This site on a Cupin type-2 domain-containing protein poses a mixed chemical problem. Its strands expose nonpolar side chains among histidines and charged residues, and its loops offer prolines, a tryptophan and backbone groups. A nanobody must cover the greasy parts without burying polar atoms unpaired.

Target: MKVFHLPESVKFDQHRPHAEPLHVDKMGRVLLFGLRPGQTVAEHSAPSSPVYIVVLSGKGIFTGGDGIEHVLGPGAMLVINPDESHAIRALEDALTFVAILHGSPWS

Starting nanobody: QVQLVESGGGLVRTGGSLRLSCAASGSFVDIFYTKWYRQAPGLQREWIATIVNEEFTKYASSVEGRFTGSRENEETVYLYLNNLEPEDTAVYYCEVELVFQERKYWGQGTQVTVSS

Modelled complex:
Amino acid sequence: MKVFHLPESVKFDQHRPHAEPLHVDKMGRVLLFGLRPGQTVAEHSAPSSPVYIVVLSGKGIFTGGDGIEHVLGPGAMLVINPDESHAIRALEDALTFVAILHGSPWS
Amino acid sequence: QVQLVESGGGLVRTGGSLRLSCAASGSFVDIFYTKWYRQAPGLQREWIATIVNEEFTKYASSVEGRFTGSRENEETVYLYLNNLEPEDTAVYYCEVELVFQERKYWGQGTQVTVSS
């Protein structure tokens, strides 16, 4: 059993979103994201995995395959379908969230 | 458009060292993991290393203790080859997967030649 005290583990990069692997095994990966205000994860998709996201701190605009913008803050959870296009932008505060995906570098 | 280039190969003597580089370029490049493979003439391609970060690394038994991977930044990963032996002679390839895309990219390979 591994225990993480989030958001104390969050790291940020000056120029781009930072993704920190918290856990990686043959069943999948758990990533901790830190975005400085205004940083974006450009539109992309995960073709073979859903993406489960839990927002930890700050607020961001989350946009899914329907193009509808959702302003989400701490405690929001979303499920992004396999191959569903999505984008993320941090607002005035640093945005932190956990993302969980299937797919492993060990398989 | 993402481009991946391996470099750093060359000719070295037995016991020598090289640093291979796997560099990705393009918009919004952020490497999640790098796998290193090698292929010697007449042999099947062999997996040798997987590098995510300092905590999450694995090596094939044939290279463990001699090869060390490290992440330089979001776009570049190194593989340090130490105590090289003639059987390490091969073309070395890297495969990357990006954080924001489940797409795999390969380079054209870099030749490592170890003389006795």
């Amino acid at each position: 059993m591994k225990v993480f005290h989030l958001p104390e583990s969050v790291k940020f990069d000056q120029h781009r979103p930072h993704a920190e692997p918290l856990h990686v095994d043959k069943m999948g990966r758990v990533l901790l994201f830190g975005l400085r205000p205004g940083q974006t994860v450009a539109e992309h998709s995960a073709p073979s995995s859903p993406v489960y996201i839990v927002v930890l701190s700050g607020k961001g605009i989350f946009t899914g395959g329907d193009g509808i913008e959702h302003v989400l803050g701490p405690g929001a959870m979303l499920v992004i379908n396999p191959d569903e296009s999505h984008a993320i932008r941090a607002l005035e505060d640093a945005l932190t969230f956990v993302a969980i995906l299937h797919g492993s570098p060990w398989s | 458009q993402v481009q991946l280039v391996e470099s750093g190969g060359g000719l070295v003597r037995t016991g020598g060292s090289l640093r291979l580089s796997c560099a990705a370029s393009g918009s919004f490049v952020d490497i999640f993991y790098t796998k290193w493979y090698r292929q010697a003439p007449g042999l099947q391609r062999e997996w040798i290393a997987t590098i995510v970060n300092e905590e999450f690394t694995k090596y094939a038994s044939s290279v463990e203790g001699r090869f060390t991977g490290s992440r330089e930044n979001e776009e570049t990963v190194y593989l340090y080859l130490n105590n090289l032996e003639p059987e390490d002679t091969a073309v070395y390839y890297c495969e990357v997967e990006l954080v924001f895309q489940e797409r795999k990219y390969w380079g054209q390979g870099t030749q490592v030649t170890v003389s006795s």

All structures and binding effects here are inferred by computation, not observed. Numbering is sequential along each chain rather than by an antibody scheme. Changes are made to the nanobody, and each variant is compared with the parent, the best design so far, replacing it only by ranking higher.

## Variant 1

Val52Trp with Asn53Ile, both in CDR2, ranks far lower, with no reliable binding pose. In the parent, Val52 fits against target Pro21 and Pro105, while Asn53 only grazes Glu20 and Pro21. An indole may be too large for the space between the prolines, though the changes are not tested separately.

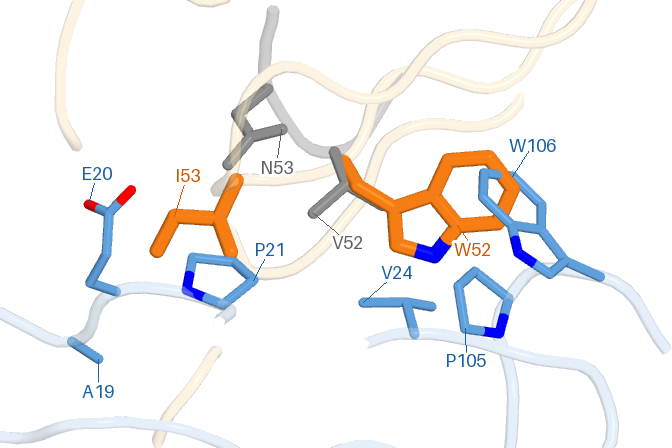
Val52Trp and Asn53Ile laid onto the parent's pose near target Pro21 and Pro105, with old side chains gray, new ones orange and target residues blue. Here and below, any dashes link polar atoms that lie close in one sampled model; a bond that most other predictions lack is treated as absent in the text.

## Variant 2

Phe32Leu, Phe56Pro and Lys58Arg together are predicted to be harmful, leaving the pose uncertain. CDR1's Phe32 had covered target Pro21, Arg29, Leu31 and Pro105. In CDR2, Phe56 had spanned target Pro21 through Val24 and shared Trp106 with Lys58. Removing both rings plausibly costs much nonpolar contact.

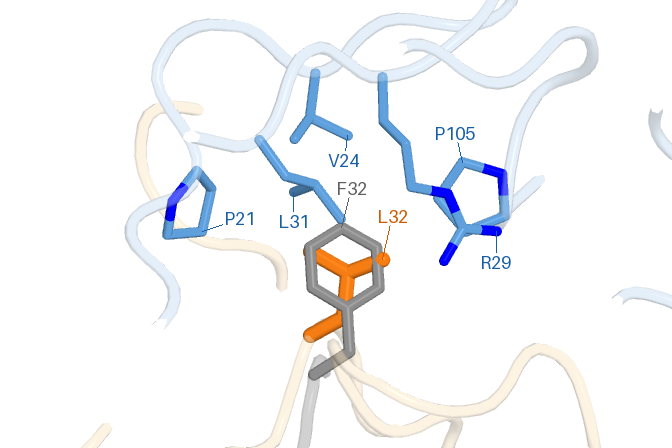
Phe32Leu beside target Pro21, Arg29, Leu31 and Pro105.

## Variant 3

Combining Phe28Met, Phe32Lys and Glu55Asp ranks far lower, and no dependable complex emerges. CDR1's Phe28 had rested on target Ala42, while CDR2's Glu55 had no steady partner. Lys32 is a reasonable suspect, since it would bring positive charge to a largely nonpolar patch beside target Arg29.

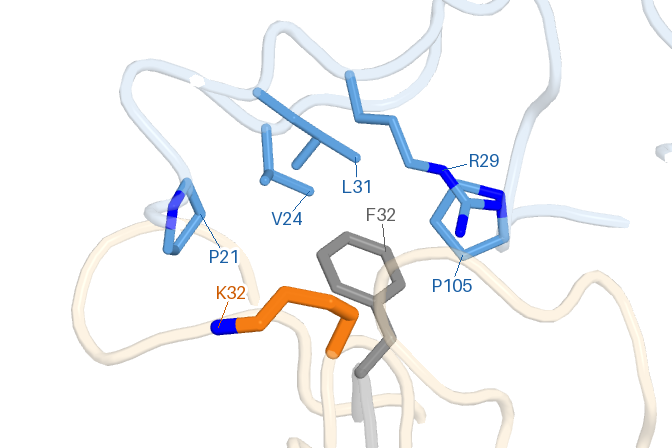
Phe32Lys with target Pro21, Arg29, Leu31 and Pro105.

## Variant 4

Phe28Leu alone is predicted to be harmless, ranking about level with the parent. Leucine keeps the contact with target Ala42, and binder Val52 gains one with Trp106. The aromatic ring seems dispensable here, but the starting design remains the parent.

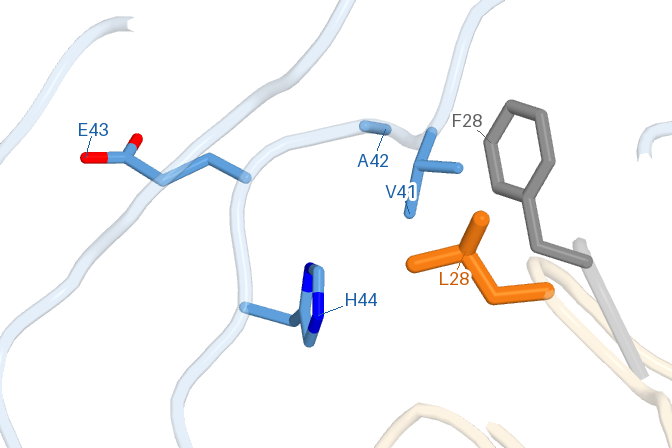
Phe28Leu near target Ala42 and His44.

## Variant 5

Phe28Trp plus Phe56Trp leaves the ranking essentially unchanged and is not kept. Trp28 trades target Ala42 for Pro17 and Thr40. Trp56 holds target His23, Val24 and Trp106 but gives up Pro21 and Leu22, and binder Glu102 loses its salt bridge to Arg29. The larger rings appear to shift contacts without net benefit.

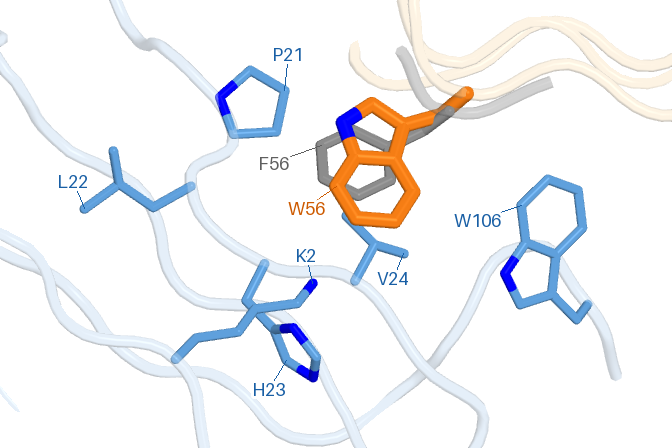
Phe56Trp with target Pro21 through Val24 and Trp106.

## Variant 6

Thr57Ile, in CDR2, ranks higher and gives a new parent. Either side chain only brushes target Trp106. Elsewhere, binder Glu102 settles against target Ser48 and loses its salt bridge to Arg29. These contacts do not explain the gain.

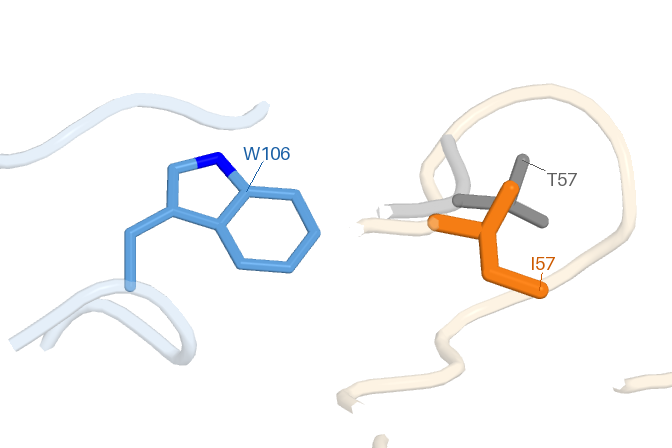
Thr57Ile near target Trp106.

## Variant 7

Phe28Leu, Tyr33Arg and Gln101Thr jointly rank lower, without a trustworthy pose. In the parent, Phe28 meets target Ala42, CDR1's Tyr33 lies against Pro105, and CDR3's Gln101 skims Arg29 and Ser45. Leu28 was tolerated earlier, which points toward the other changes or the combination.

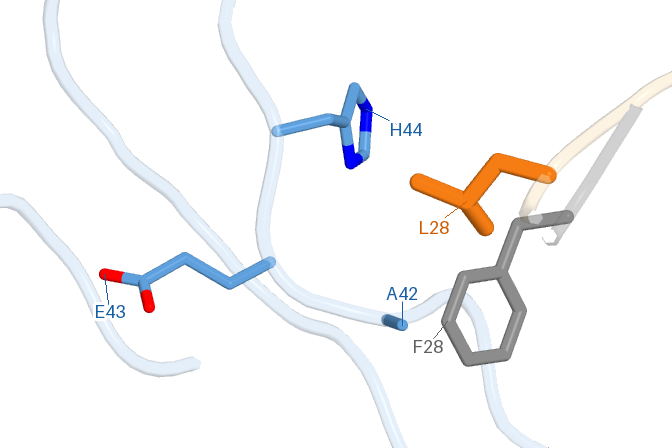
Phe28Leu with target Ala42, Glu43 and His44.

## Variant 8

The set Phe28Leu, Gln101Thr and Glu102Gln is predicted to be helpful, and all three carry forward. Leu28 leaves target Ala42 and just reaches Arg16, while Thr101 now sits against His44. CDR3's Gln102 touches its surroundings only lightly, giving up the glutamate's hydrogen bonds to target Ser48 and Ser49. Binder Phe32 adds target Val24, and framework Glu74 forms a salt bridge with Arg16.

Neutral glutamine may be cheaper to shield from water than a glutamate lacking its salt bridge, but no change is isolated.

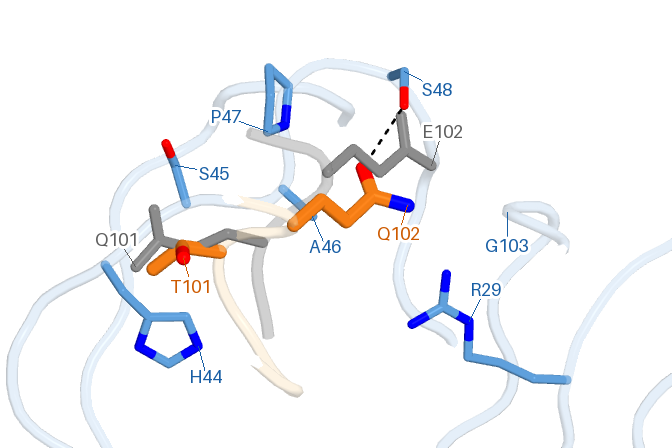
Glu102Gln and Gln101Thr near target Arg29, His44 and Ser48.

## Variant 9

With Phe100Trp and Thr101Ala in CDR3, the design ranks lower. Trp100 retains the contacts with target Phe33, Val41 and His44 and adds Phe97. Ala101, however, loses His44 and barely reaches Ser45, and the salt bridge from binder Glu74 to Arg16 disappears. The added aromatic contact may not repay these losses, or the indole may itself fit less well.

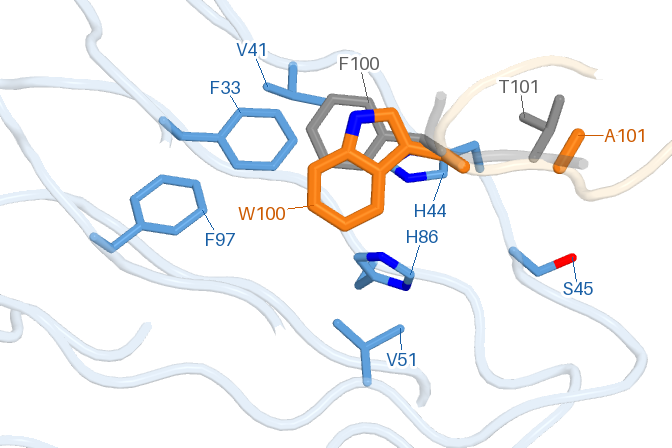
Phe100Trp and Thr101Ala among target Phe33, Val41, His44, Ser45 and Phe97.

## Variant 10

Phe56Asp is predicted to be very harmful, and the model finds no convincing pose. The ring had lain across target Pro21, Leu22, His23, Val24 and Trp106. A short carboxylate cannot cover that surface and is costly to bury, which would explain why tryptophan was accommodated here and aspartate is not.

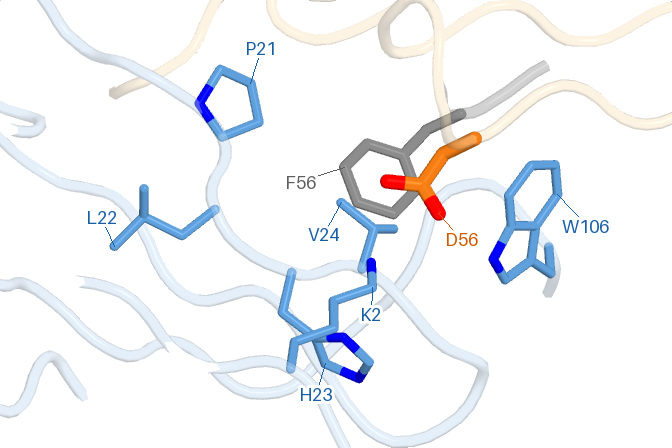
Phe56Asp facing target Pro21 through Val24 and Trp106.

## Variant 11

Lys58Ser alone ranks far lower and leaves the binding mode unresolved. The lysine had rested against target Trp106. Its long methylene chain can cover an indole, and its charge may also attract the ring; serine offers neither.

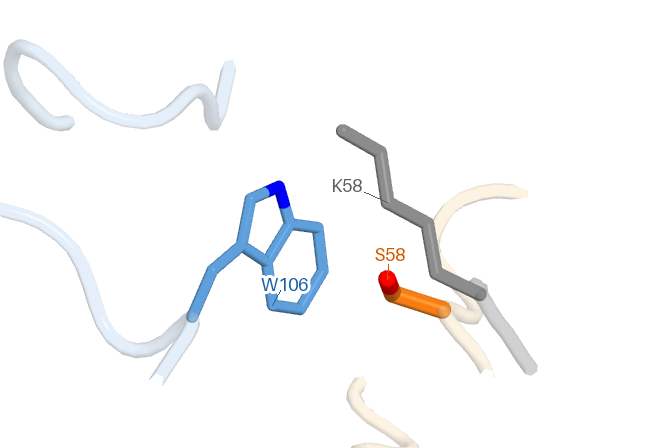
Lys58Ser beside target Trp106.

## Variant 12

Phe32Arg, Val52Leu and Thr101Tyr together rank far lower, with no credible pose. They replace the ring on the patch around target Leu31, the valine between Pro21 and Pro105, and the threonine against His44. Charge repulsion from target Arg29 or crowding by the larger side chains could each contribute.

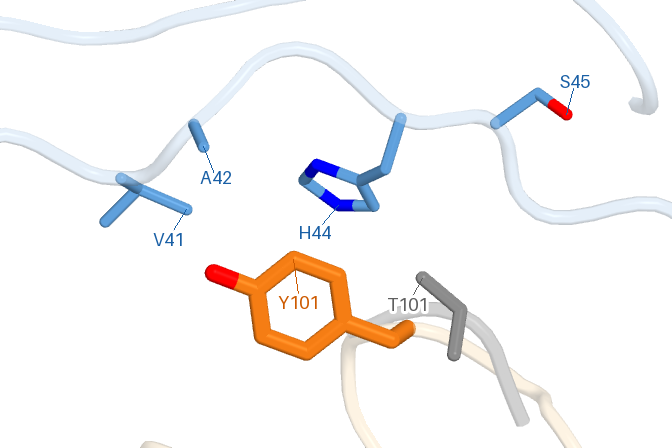
Thr101Tyr near target Val41, His44 and Ser45.

## Variant 13

Phe32Trp is predicted to be harmful. Tryptophan meets the same target residues as phenylalanine, namely Pro21, Val24, Arg29, Leu31 and Pro105, and binder Gln102 gains Ala46. The contacts show no obvious fault, so a poorer fit of the larger ring is only a guess.

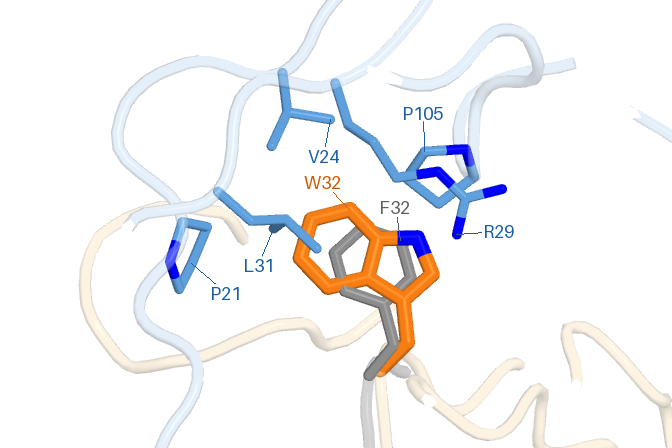
Phe32Trp amid target Pro21, Val24, Arg29, Leu31 and Pro105.

## Variant 14

Lys35Ile, in CDR1, ranks far lower. Isoleucine touches target Pro105 but cannot reproduce the lysine's hydrogen bond to its backbone. Binder Phe32 loses Pro21, Val24 and Arg29, despite new contacts from binder Ile31, Tyr33 and Val99. The hydrogen bond may help hold the interface in register.

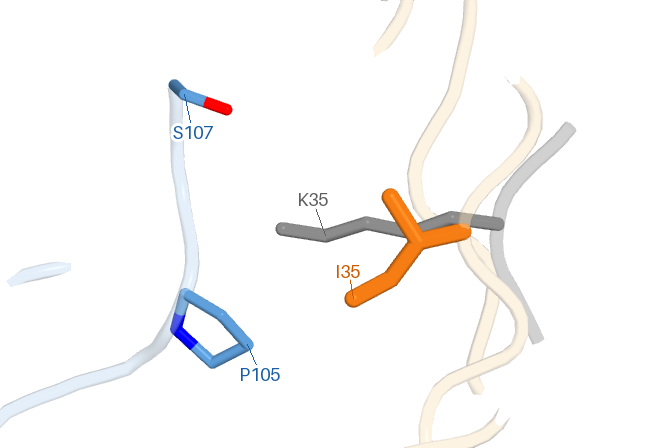
Lys35Ile with target Pro105 and Ser107.

## Variant 15

Pairing Phe32Ser with Asn53Arg is predicted to be strongly harmful, and no pose is well supported. Asn53 had only grazed target Pro21, whereas Phe32 had covered a broad patch. A small, polar serine would leave that patch bare, making it the likelier cause, although Arg53 is not tested alone.

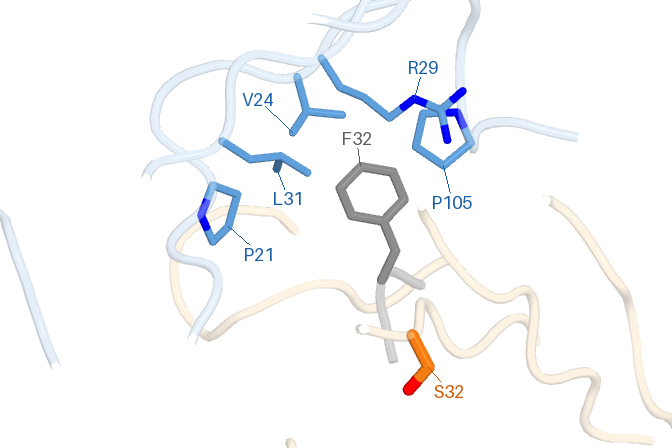
Phe32Ser facing target Pro21, Val24, Arg29, Leu31 and Pro105.

## Variant 16

Tyr33Arg with Glu55Arg ranks far higher, and both are kept. Arg33 lies against target Pro105 as tyrosine did. Arg55 lightly touches target Pro21 and Leu22, whereas the glutamate grazed Lys2. Binder Lys35 moves its hydrogen bond from the backbone of Pro105 to that of Ser107, Leu28 gains target His44, Val52 gains Trp106, and Glu74 loses its salt bridge to Arg16.

Neither arginine makes a salt bridge, so the benefit may come from this wider resettling. Arg33 also appeared in the lower-ranking variant 7, suggesting that its effect depends on the accompanying changes.

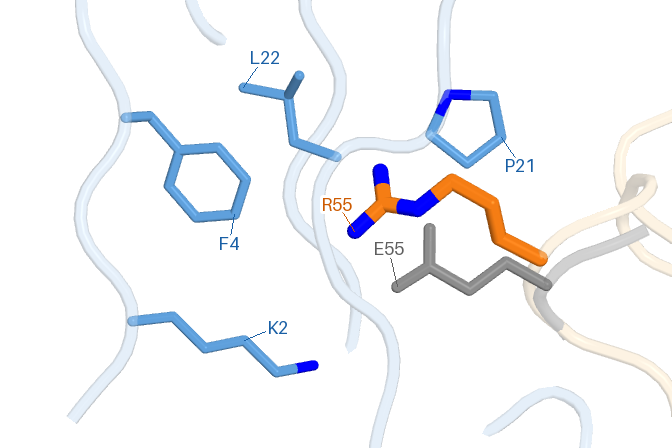
Glu55Arg near target Lys2, Phe4, Pro21 and Leu22.

## The resulting design

Variant 16 is the best overall, ranking far higher than the start, with a confidently predicted interface. It carries Phe28Leu, Tyr33Arg, Glu55Arg, Thr57Ile, Gln101Thr and Glu102Gln.

Final nanobody: QVQLVESGGGLVRTGGSLRLSCAASGSLVDIFRTKWYRQAPGLQREWIATIVNERFIKYASSVEGRFTGSRENEETVYLYLNNLEPEDTAVYYCEVELVFTQRKYWGQGTQVTVSS

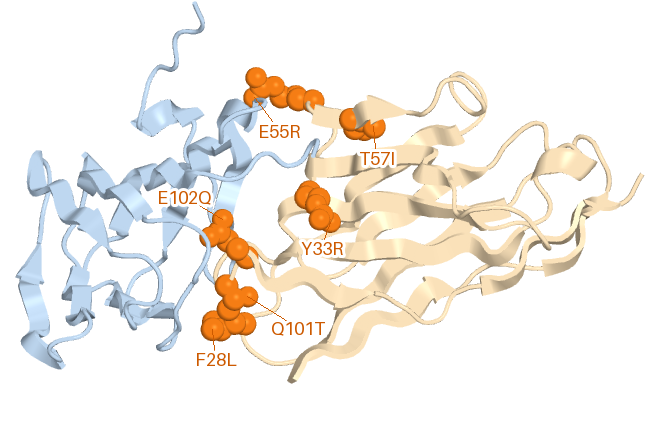
The final complex, with the target pale blue, the binder pale orange and side chains that differ from the start as orange spheres.

## What this target wants

The predictions favor phenylalanine at binder position 32, over target Val24, Arg29, Leu31 and Pro105, and an aromatic ring at 56, across Pro21 through Val24 and Trp106. They favor lysine at 58 against target Trp106, and lysine at 35 donating a hydrogen bond to the backbone near the target's C-terminus. Compact Val52 against the target prolines and Phe100 against target Phe33, Val41 and His44 also persist, though neither is changed alone.

Around this core, binder Glu75 and Glu97 keep untested salt bridges to target Arg16 and Arg29. Position 28 accepts different nonpolar side chains, and isoleucine is preferred to threonine at 57. Arginines at 33 and 55 are favored as a pair, and Thr101 and Gln102 as a set with Leu28.

The predictions argue against replacing Phe32, even with tryptophan, putting aspartate at 56, shortening Lys58 to serine, or trading the hydrogen bond of Lys35 for nonpolar contact. Added bulk or extra contacts alone do not signal stronger predicted binding.